# Substitutions in a minibinder against a Nudix hydrolase domain protein

The target is a Nudix hydrolase domain-containing protein from Actinomycetes.

Target sequence: MIDVSVYSTLRIEAERDEVRRLVVGAVVVRNERVLILRRRRSDSLSGRWELPSGVVEPGESLDAALTREVAEETGLRVTEITDYLGDFDYLSGRGARTRQFTFAVEVAEVGPVSLTAHDMHLWPRLTEEPPVSDEVREMLGRYRQRRLDPHRWSAYSLGNGA

Starting binder sequence: MESERERLKRFLRENPGDGFYLNRDGRIMKRPDQPTLADQVDRMSDEQLRHVVRVFQRFFRRFFRRR

This is the structural model for those sequences.
Amino acid sequence: MIDVSVYSTLRIEAERDEVRRLVVGAVVVRNERVLILRRRRSDSLSGRWELPSGVVEPGESLDAALTREVAEETGLRVTEITDYLGDFDYLSGRGARTRQFTFAVEVAEVGPVSLTAHDMHLWPRLTEEPPVSDEVREMLGRYRQRRLDPHRWSAYSLGNGA
Amino acid sequence: MESERERLKRFLRENPGDGFYLNRDGRIMKRPDQPTLADQVDRMSDEQLRHVVRVFQRFFRRFFRRR
């Protein structure tokens, strides 16, 4: 269970770094498999696979955004946010410096994935090197490491990892 | 006369940014320990160069609007 103060701390850090576009991403794991989604062709030439993710709305907390985006993009209901895995920065197509905060979540046990904005989903095994970006692959690696050695886990410290 | 490709490369070399690089998926990432955009220009396609320069020009416009 993540300390509630983590969410406000992350927003303050992003503000200090002049990051104005905030994105949350969810590592959803079922039966040792992680949910990844493929973007529709409408805005990119590549069929990029990514985590369920989306932009934090004005006035919305990071945890609220995470729960909302998972429900909107997959139909799954988040029941717990278990770990903060870290962040990475990039430029949006409009040139906005963007930070994605990546969290592990648990979802309600039932129900198929129901897509709205994506055209495919997969549940690759965590051990099978999913076809995601290097940045997402790093977050998945942190997820696996923390499950193997929970006593050494410090999600906030490791989230800034070099 | 300088070609479009050479002009776009020159722009990125003259505007190296604060630790930005192009990842394998075509996204412009910010990480201090990666090759910079300037180091990558010779390996970019013309399409990648146009995309990267356009996004970076938009970034600079947003950056310079800060008071």

All structures and binding effects described here are predicted by computation, not measured in a laboratory.

## Mutant 1: R27M/V41I

Would R27M/V41I tighten or loosen the grip on the target? Binder R27, on the second strand, rests against target Y90, close to the like-charged target R48. V41, in the second helix, has no lasting target contact.

Result: Tighten it, by prediction, and this mutant becomes the baseline. M27 still meets Y90, while I41 stays off the target. Removing the repulsion with R48 is a plausible reason, though the substitutions are not tested separately.

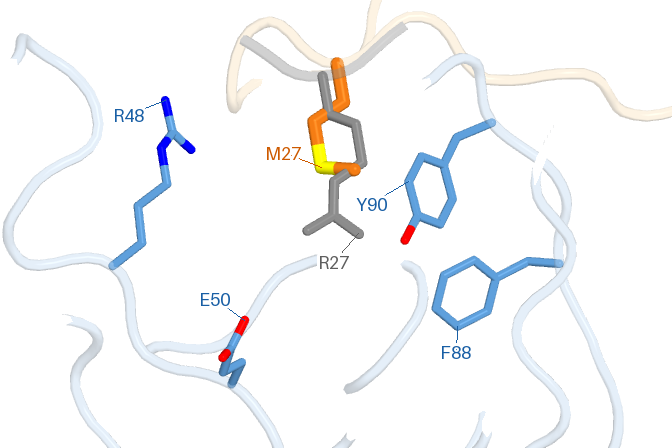
R27M near target R48, E50, F88 and Y90, with the old side chain gray, the new one orange and target residues blue. Dashes in these pictures mark polar contacts in a single prediction; only those that persist from model to model count as bonds in the text.

## Mutant 2: F11W/F59Y

Does F11W/F59Y compromise recognition of the target? Binder F11, in the first helix, lies off the interface. F59, in the third, leans on target L91 and G95.

Result: No, predicted recognition improves, and both substitutions join the baseline. Y59 has the same partners and W11 has none, so the contacts leave the gain unexplained.

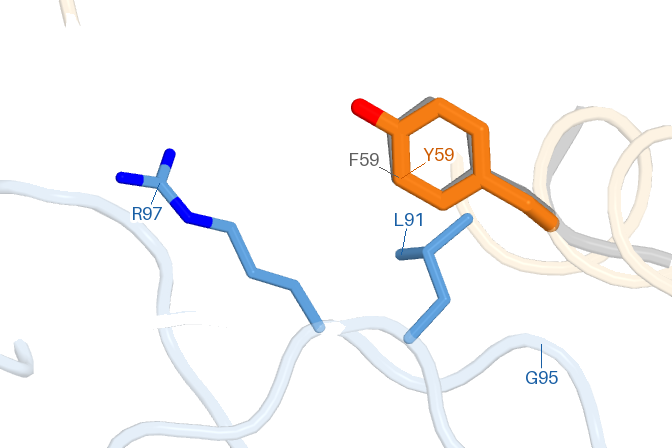
F59Y with target L91, G95 and R97.

## Mutant 3: M27H/R31G

Is M27H/R31G worth making? Binder M27 lies against target Y90, and loop residue R31 grazes target E138.

Result: Probably not; binding is predicted to fall sharply. H27 leaves Y90 for target L45 and R48, hydrogen bonding to the latter, and G31 loses touch with E138. Giving up Y90 may be costly, or glycine may make the loop too flexible.

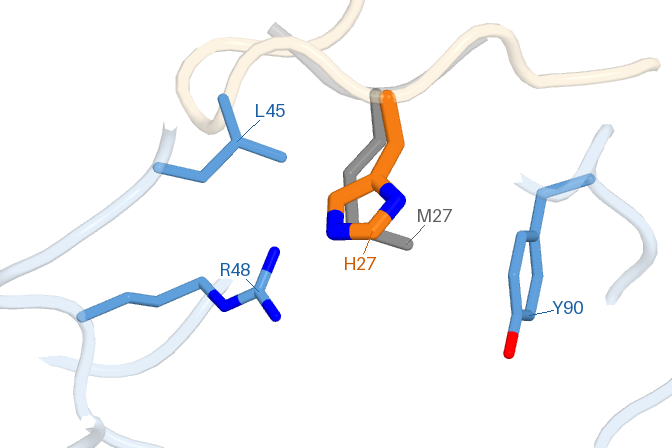
M27H with target L45, R48 and Y90.

## Mutant 4: T36N

Would T36N strengthen or weaken the hold on the target? Binder T36 sits in a loop without a steady target partner.

Result: Neither, likely; predicted binding is about the same, and the baseline keeps T36. N36 also stays clear of the target, so this polar swap presumably matters little.

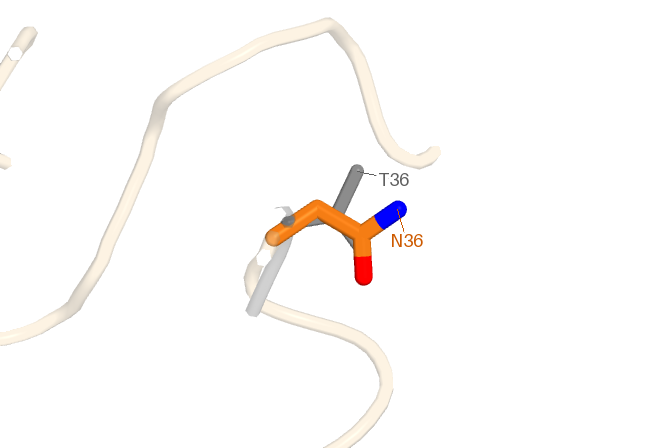
T36N, with no target residue near enough to draw.

## Mutant 5: I28Y

Does I28Y impair recognition? Binder I28, on the second strand, hydrogen bonds backbone to backbone with target L91 and also packs against it.

Result: Yes, predicted recognition is badly compromised. The mutant cannot be placed reliably on the target. A bulky ring may not fit where the two strands pair.

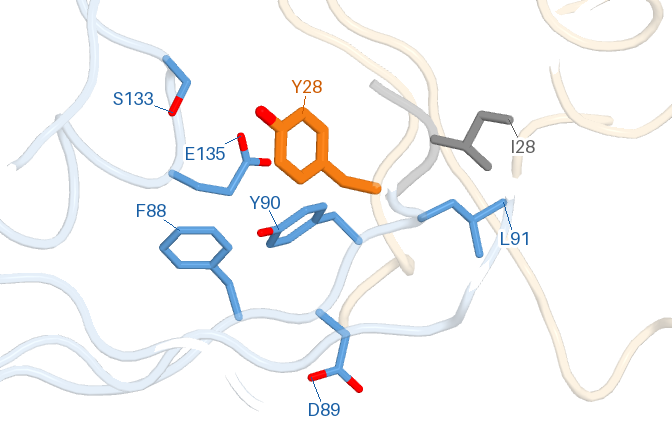
I28Y with target F88, D89, Y90, L91, S133 and E135.

## Mutant 6: R31K/Y59D

Would R31K/Y59D pay off? Binder R31 brushes target E138, while Y59 covers target L91 and G95.

Result: Probably not; a large drop in binding is predicted. K31 has no steady partner, and D59 retains only G95. Binder V55 loses target L91 and G93, while binder F63 moves against L91. A short, charged side chain likely covers leucine poorly, shifting the third helix.

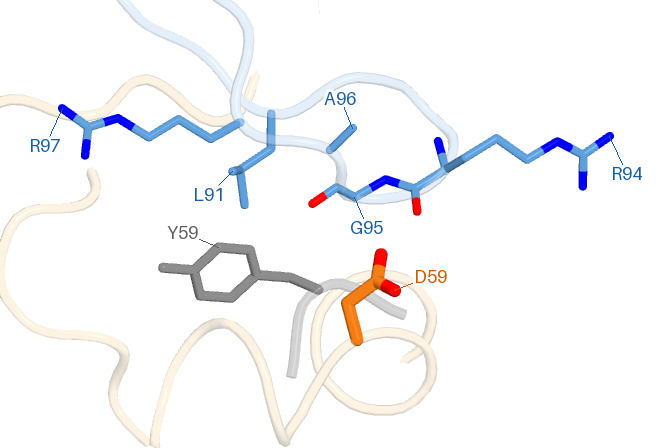
Y59D with target L91, R94, G95, A96 and R97.

## Mutant 7: R24N/V55E

Would R24N/V55E tighten or loosen the grip? Binder loop residue R24 forms a salt bridge with target D134, near the like-charged target R137. V55, in the third helix, touches target L91 and G93.

Result: Loosen it greatly, the prediction says. N24 trades the salt bridge for hydrogen bonds to the backbone of target V132 and D134. E55 leaves L91 and bonds to the backbone of target G95. The new bonds apparently cannot replace the charge pair, the nonpolar packing, or both.

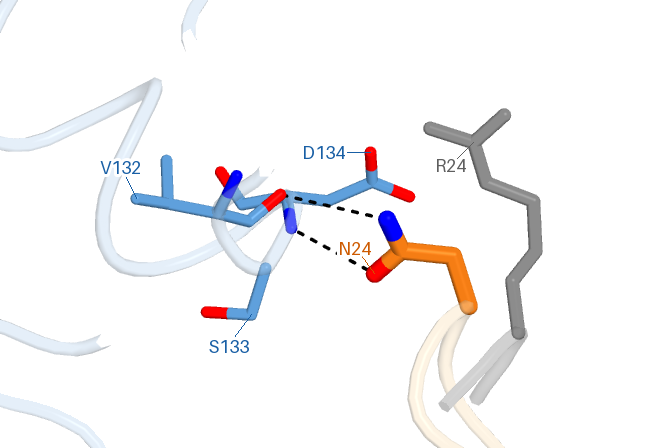
R24N with target V132, S133 and D134.

## Mutant 8: V55H/R62Y

Does V55H/R62Y compromise recognition? In the binder's third helix, V55 meets target L91 and G93, and R62 skims target R94, G95 and A96.

Result: Yes, predicted recognition suffers severely. H55 keeps L91 but exchanges G93 for G95, and Y62 meets target R20. Binder R58 loses both R94 and its hydrogen bond to the G93 backbone. The two rings may push the helix out of position.

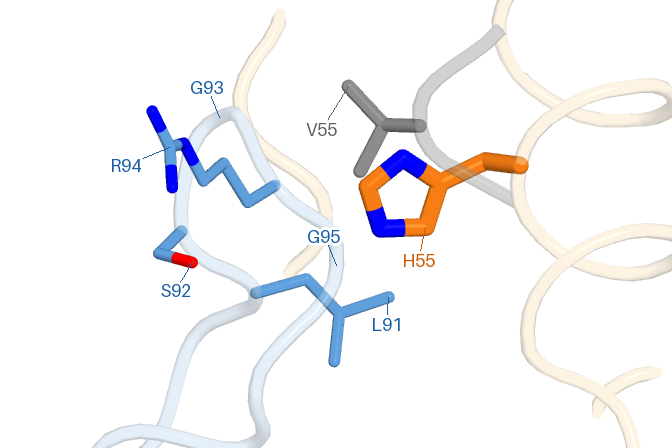
V55H with target L91, S92, G93, R94 and G95.

## Mutant 9: M27D/R66S

Is M27D/R66S a worthwhile change? Binder M27 contacts target Y90. R66, near the binder's end, lies against the like-charged target R20.

Result: Probably not; binding is predicted to fall. D27 gains a salt bridge with target R48 but abandons Y90, binder D25 loses R48, and S66 leaves the target. Better charge matching seems not to repay the lost packing.

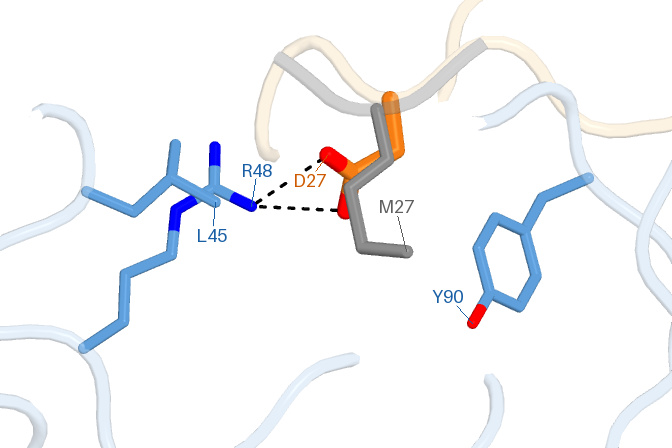
M27D with target L45, R48 and Y90.

## Mutant 10: F20L/N23D

Would F20L/N23D firm up or relax the grip? On the binder's first strand, F20 presses against target L91 and N23 hydrogen bonds to target E135.

Result: Relax it considerably, by prediction, leaving no trustworthy bound arrangement. Aspartate may repel E135, and leucine may cover L91 less fully; either could be responsible.

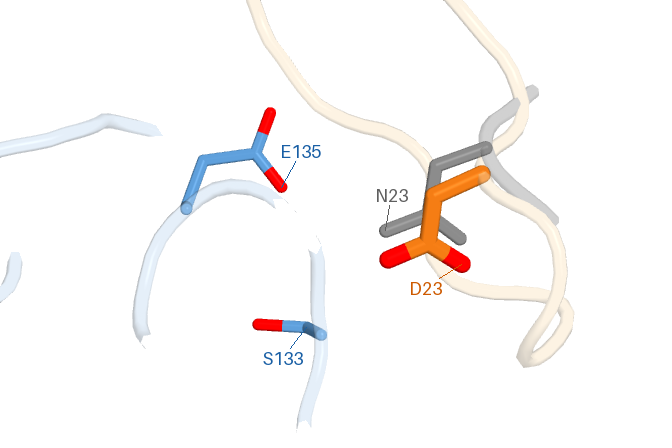
N23D with target S133 and E135.

## Mutant 11: I28E

Does I28E harm recognition? Binder I28 meets target L91 through both packing and backbone pairing.

Result: Yes, predicted recognition is far poorer, and no convincing binding position emerges. Burying a charge against leucine is probably costly. Together with I28Y, this suggests that the site needs a modestly sized nonpolar side chain.

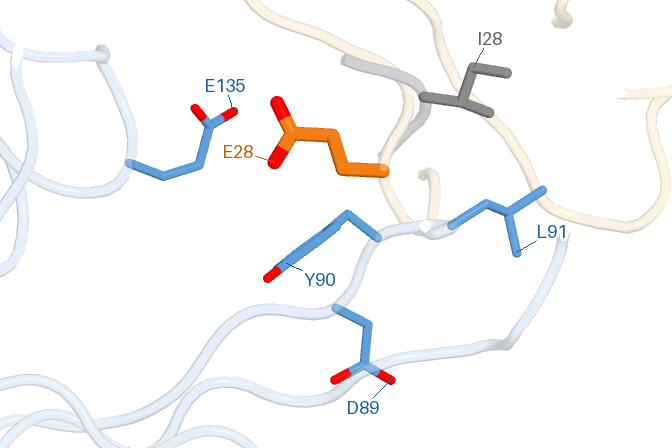
I28E laid onto the baseline's pose, with target D89, Y90, L91 and E135.

## Mutant 12: M27R/F56A

Is M27R/F56A worth trying? Binder M27, which rests on target Y90, reverts to arginine. F56, in the third helix, abuts target L91.

Result: Probably not; a steep loss of binding is predicted. R27 keeps Y90 but again sits near the positive target R48, and A56 no longer reaches the target. Renewed repulsion and a gap beside L91 could both contribute.

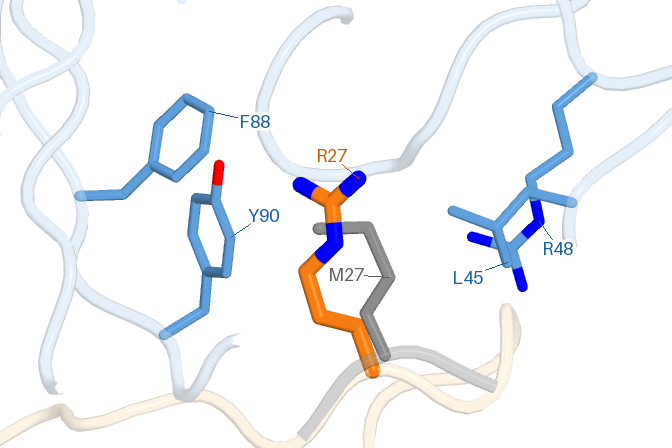
M27R with target L45, R48, F88 and Y90.

## Mutant 13: D18I

Would D18I tighten or loosen the hold? Binder D18 lies in the loop before the first strand and has no stable target contact.

Result: Loosen it, according to the prediction. I18 has no target partner either, so the contacts offer no explanation. Aspartate may simply suit this loop's shape better.

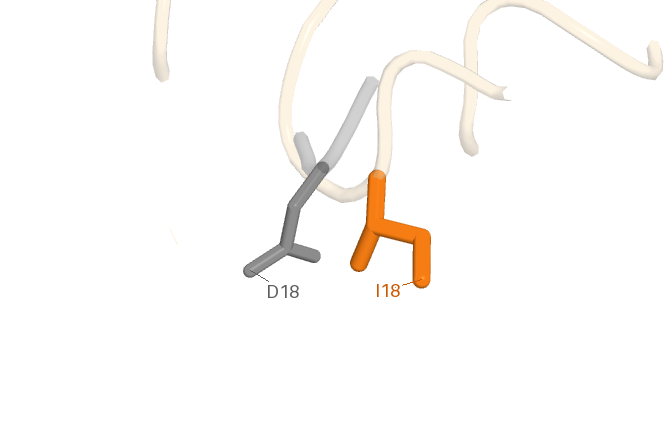
D18I, with no target residue close enough to show.

## Mutant 14: Y59E

Does Y59E compromise recognition? The ring of binder Y59 lies over target L91 and G95.

Result: Yes, predicted recognition declines steeply. E59 forms a salt bridge with target R20 but gives up both former partners, and binder V55 loses target G93. This single substitution suggests that covering L91 and G95 is worth more than the charge pair.

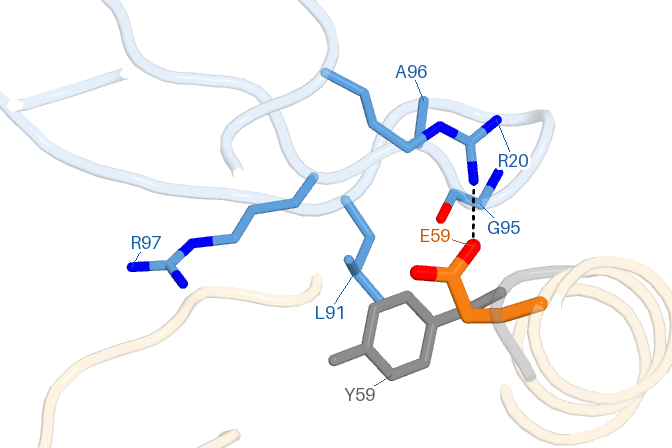
Y59E with target R20, L91, G95, A96 and R97.

## Mutant 15: M27F/Y59F

Would M27F/Y59F be worthwhile? Binder M27 touches target Y90, and Y59, returning here to phenylalanine, touches target L91 and G95.

Result: Probably not; binding is predicted to weaken greatly. F27 moves from Y90 to target L45, while F59 keeps its partners. As with histidine and aspartate at position 27, losing Y90 accompanies a decline, although the missing tyrosine hydroxyl at 59 may also matter.

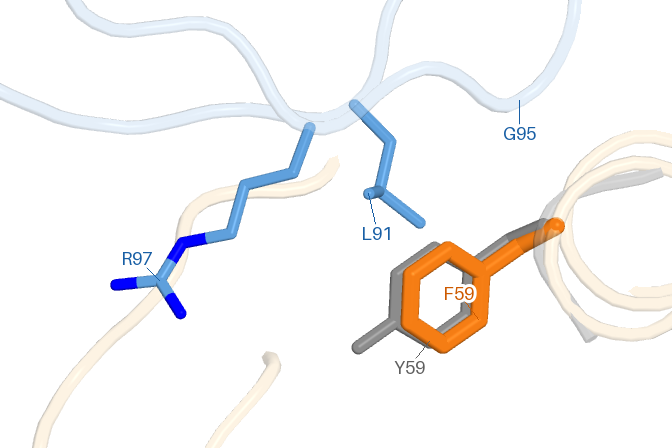
Y59F with target L91, G95 and R97.

## Mutant 16: F56M

Would F56M tighten or loosen the grip? Binder F56 is among the nonpolar side chains gathered around target L91.

Result: Tighten it, by prediction, and M56 enters the baseline. It touches L91 only lightly, so added contact does not explain the gain. Flexible methionine may let its neighbors settle while filling space that alanine would leave empty.

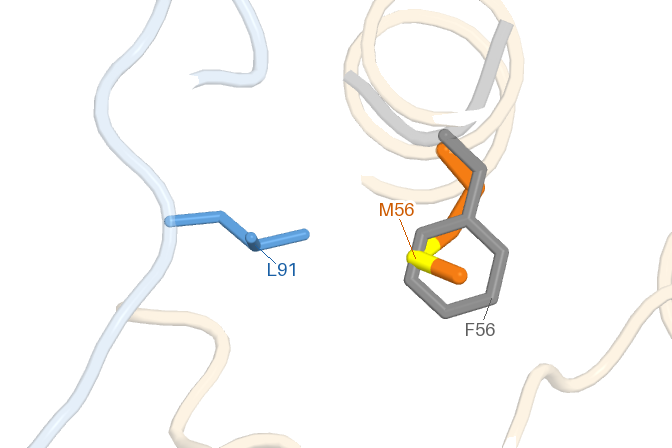
F56M with target L91.

## Mutant 17: I28L/R58F

Does I28L/R58F impair recognition? Binder I28 pairs with target L91. R58, in the third helix, hydrogen bonds to the backbone of target G93 and lies along target R94.

Result: Yes, predicted recognition is compromised. L28 preserves both the pairing and the packing. F58 still meets R94 but cannot donate the hydrogen bond, which is the likelier cause, though leucine's different shape could contribute.

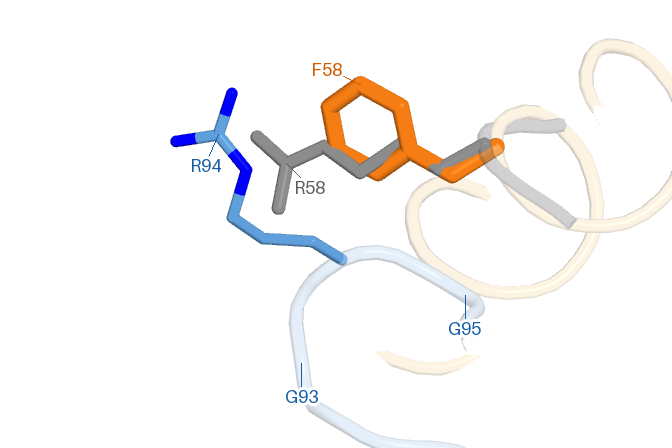
R58F with target G93, R94 and G95.

## The resulting design

The best design is mutant 16, which carries F11W/R27M/V41I/F56M/F59Y. It is predicted to bind far better than the starting binder, with a confidently modelled interface.

Final binder sequence: MESERERLKRWLRENPGDGFYLNRDGMIMKRPDQPTLADQIDRMSDEQLRHVVRVMQRYFRRFFRRR

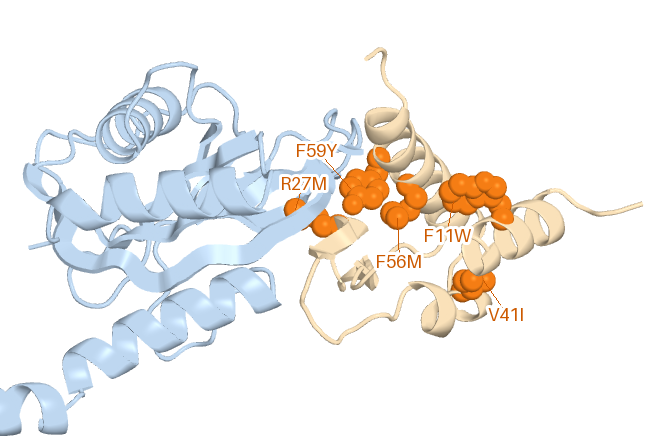
The whole final complex, with the target pale blue, the binder pale orange and side chains that differ from the start as orange spheres.

## What does this target want from a binder?

The predictions favor a strand that pairs with the target's F88–L91 segment through the backbones of binder I28 and K30, with M29 against target F88 and Y90. Target L91 is best surrounded by nonpolar surfaces from binder F20, I28, V55 and Y59, with methionine preferred to phenylalanine at 56. Binder position 27 appears to want an uncharged, flexible side chain that stays on target Y90.

Around this core, the final model has binder Y21 and N23 hydrogen bonding to target E135, and binder R24 and R31 forming salt bridges with target D134 and E138, respectively. Binder R58 and R62 bond to the backbones of target G93 and R94. Evidence for these polar contacts is less direct, since none is changed alone.

The predictions argue against acidic side chains facing target L91, a bulky ring at binder position 28, a hydrophobic replacement for binder D18, and probably a positive charge beside target R48. They also discourage trading packing on target Y90 or L91 for a new salt bridge or hydrogen bond.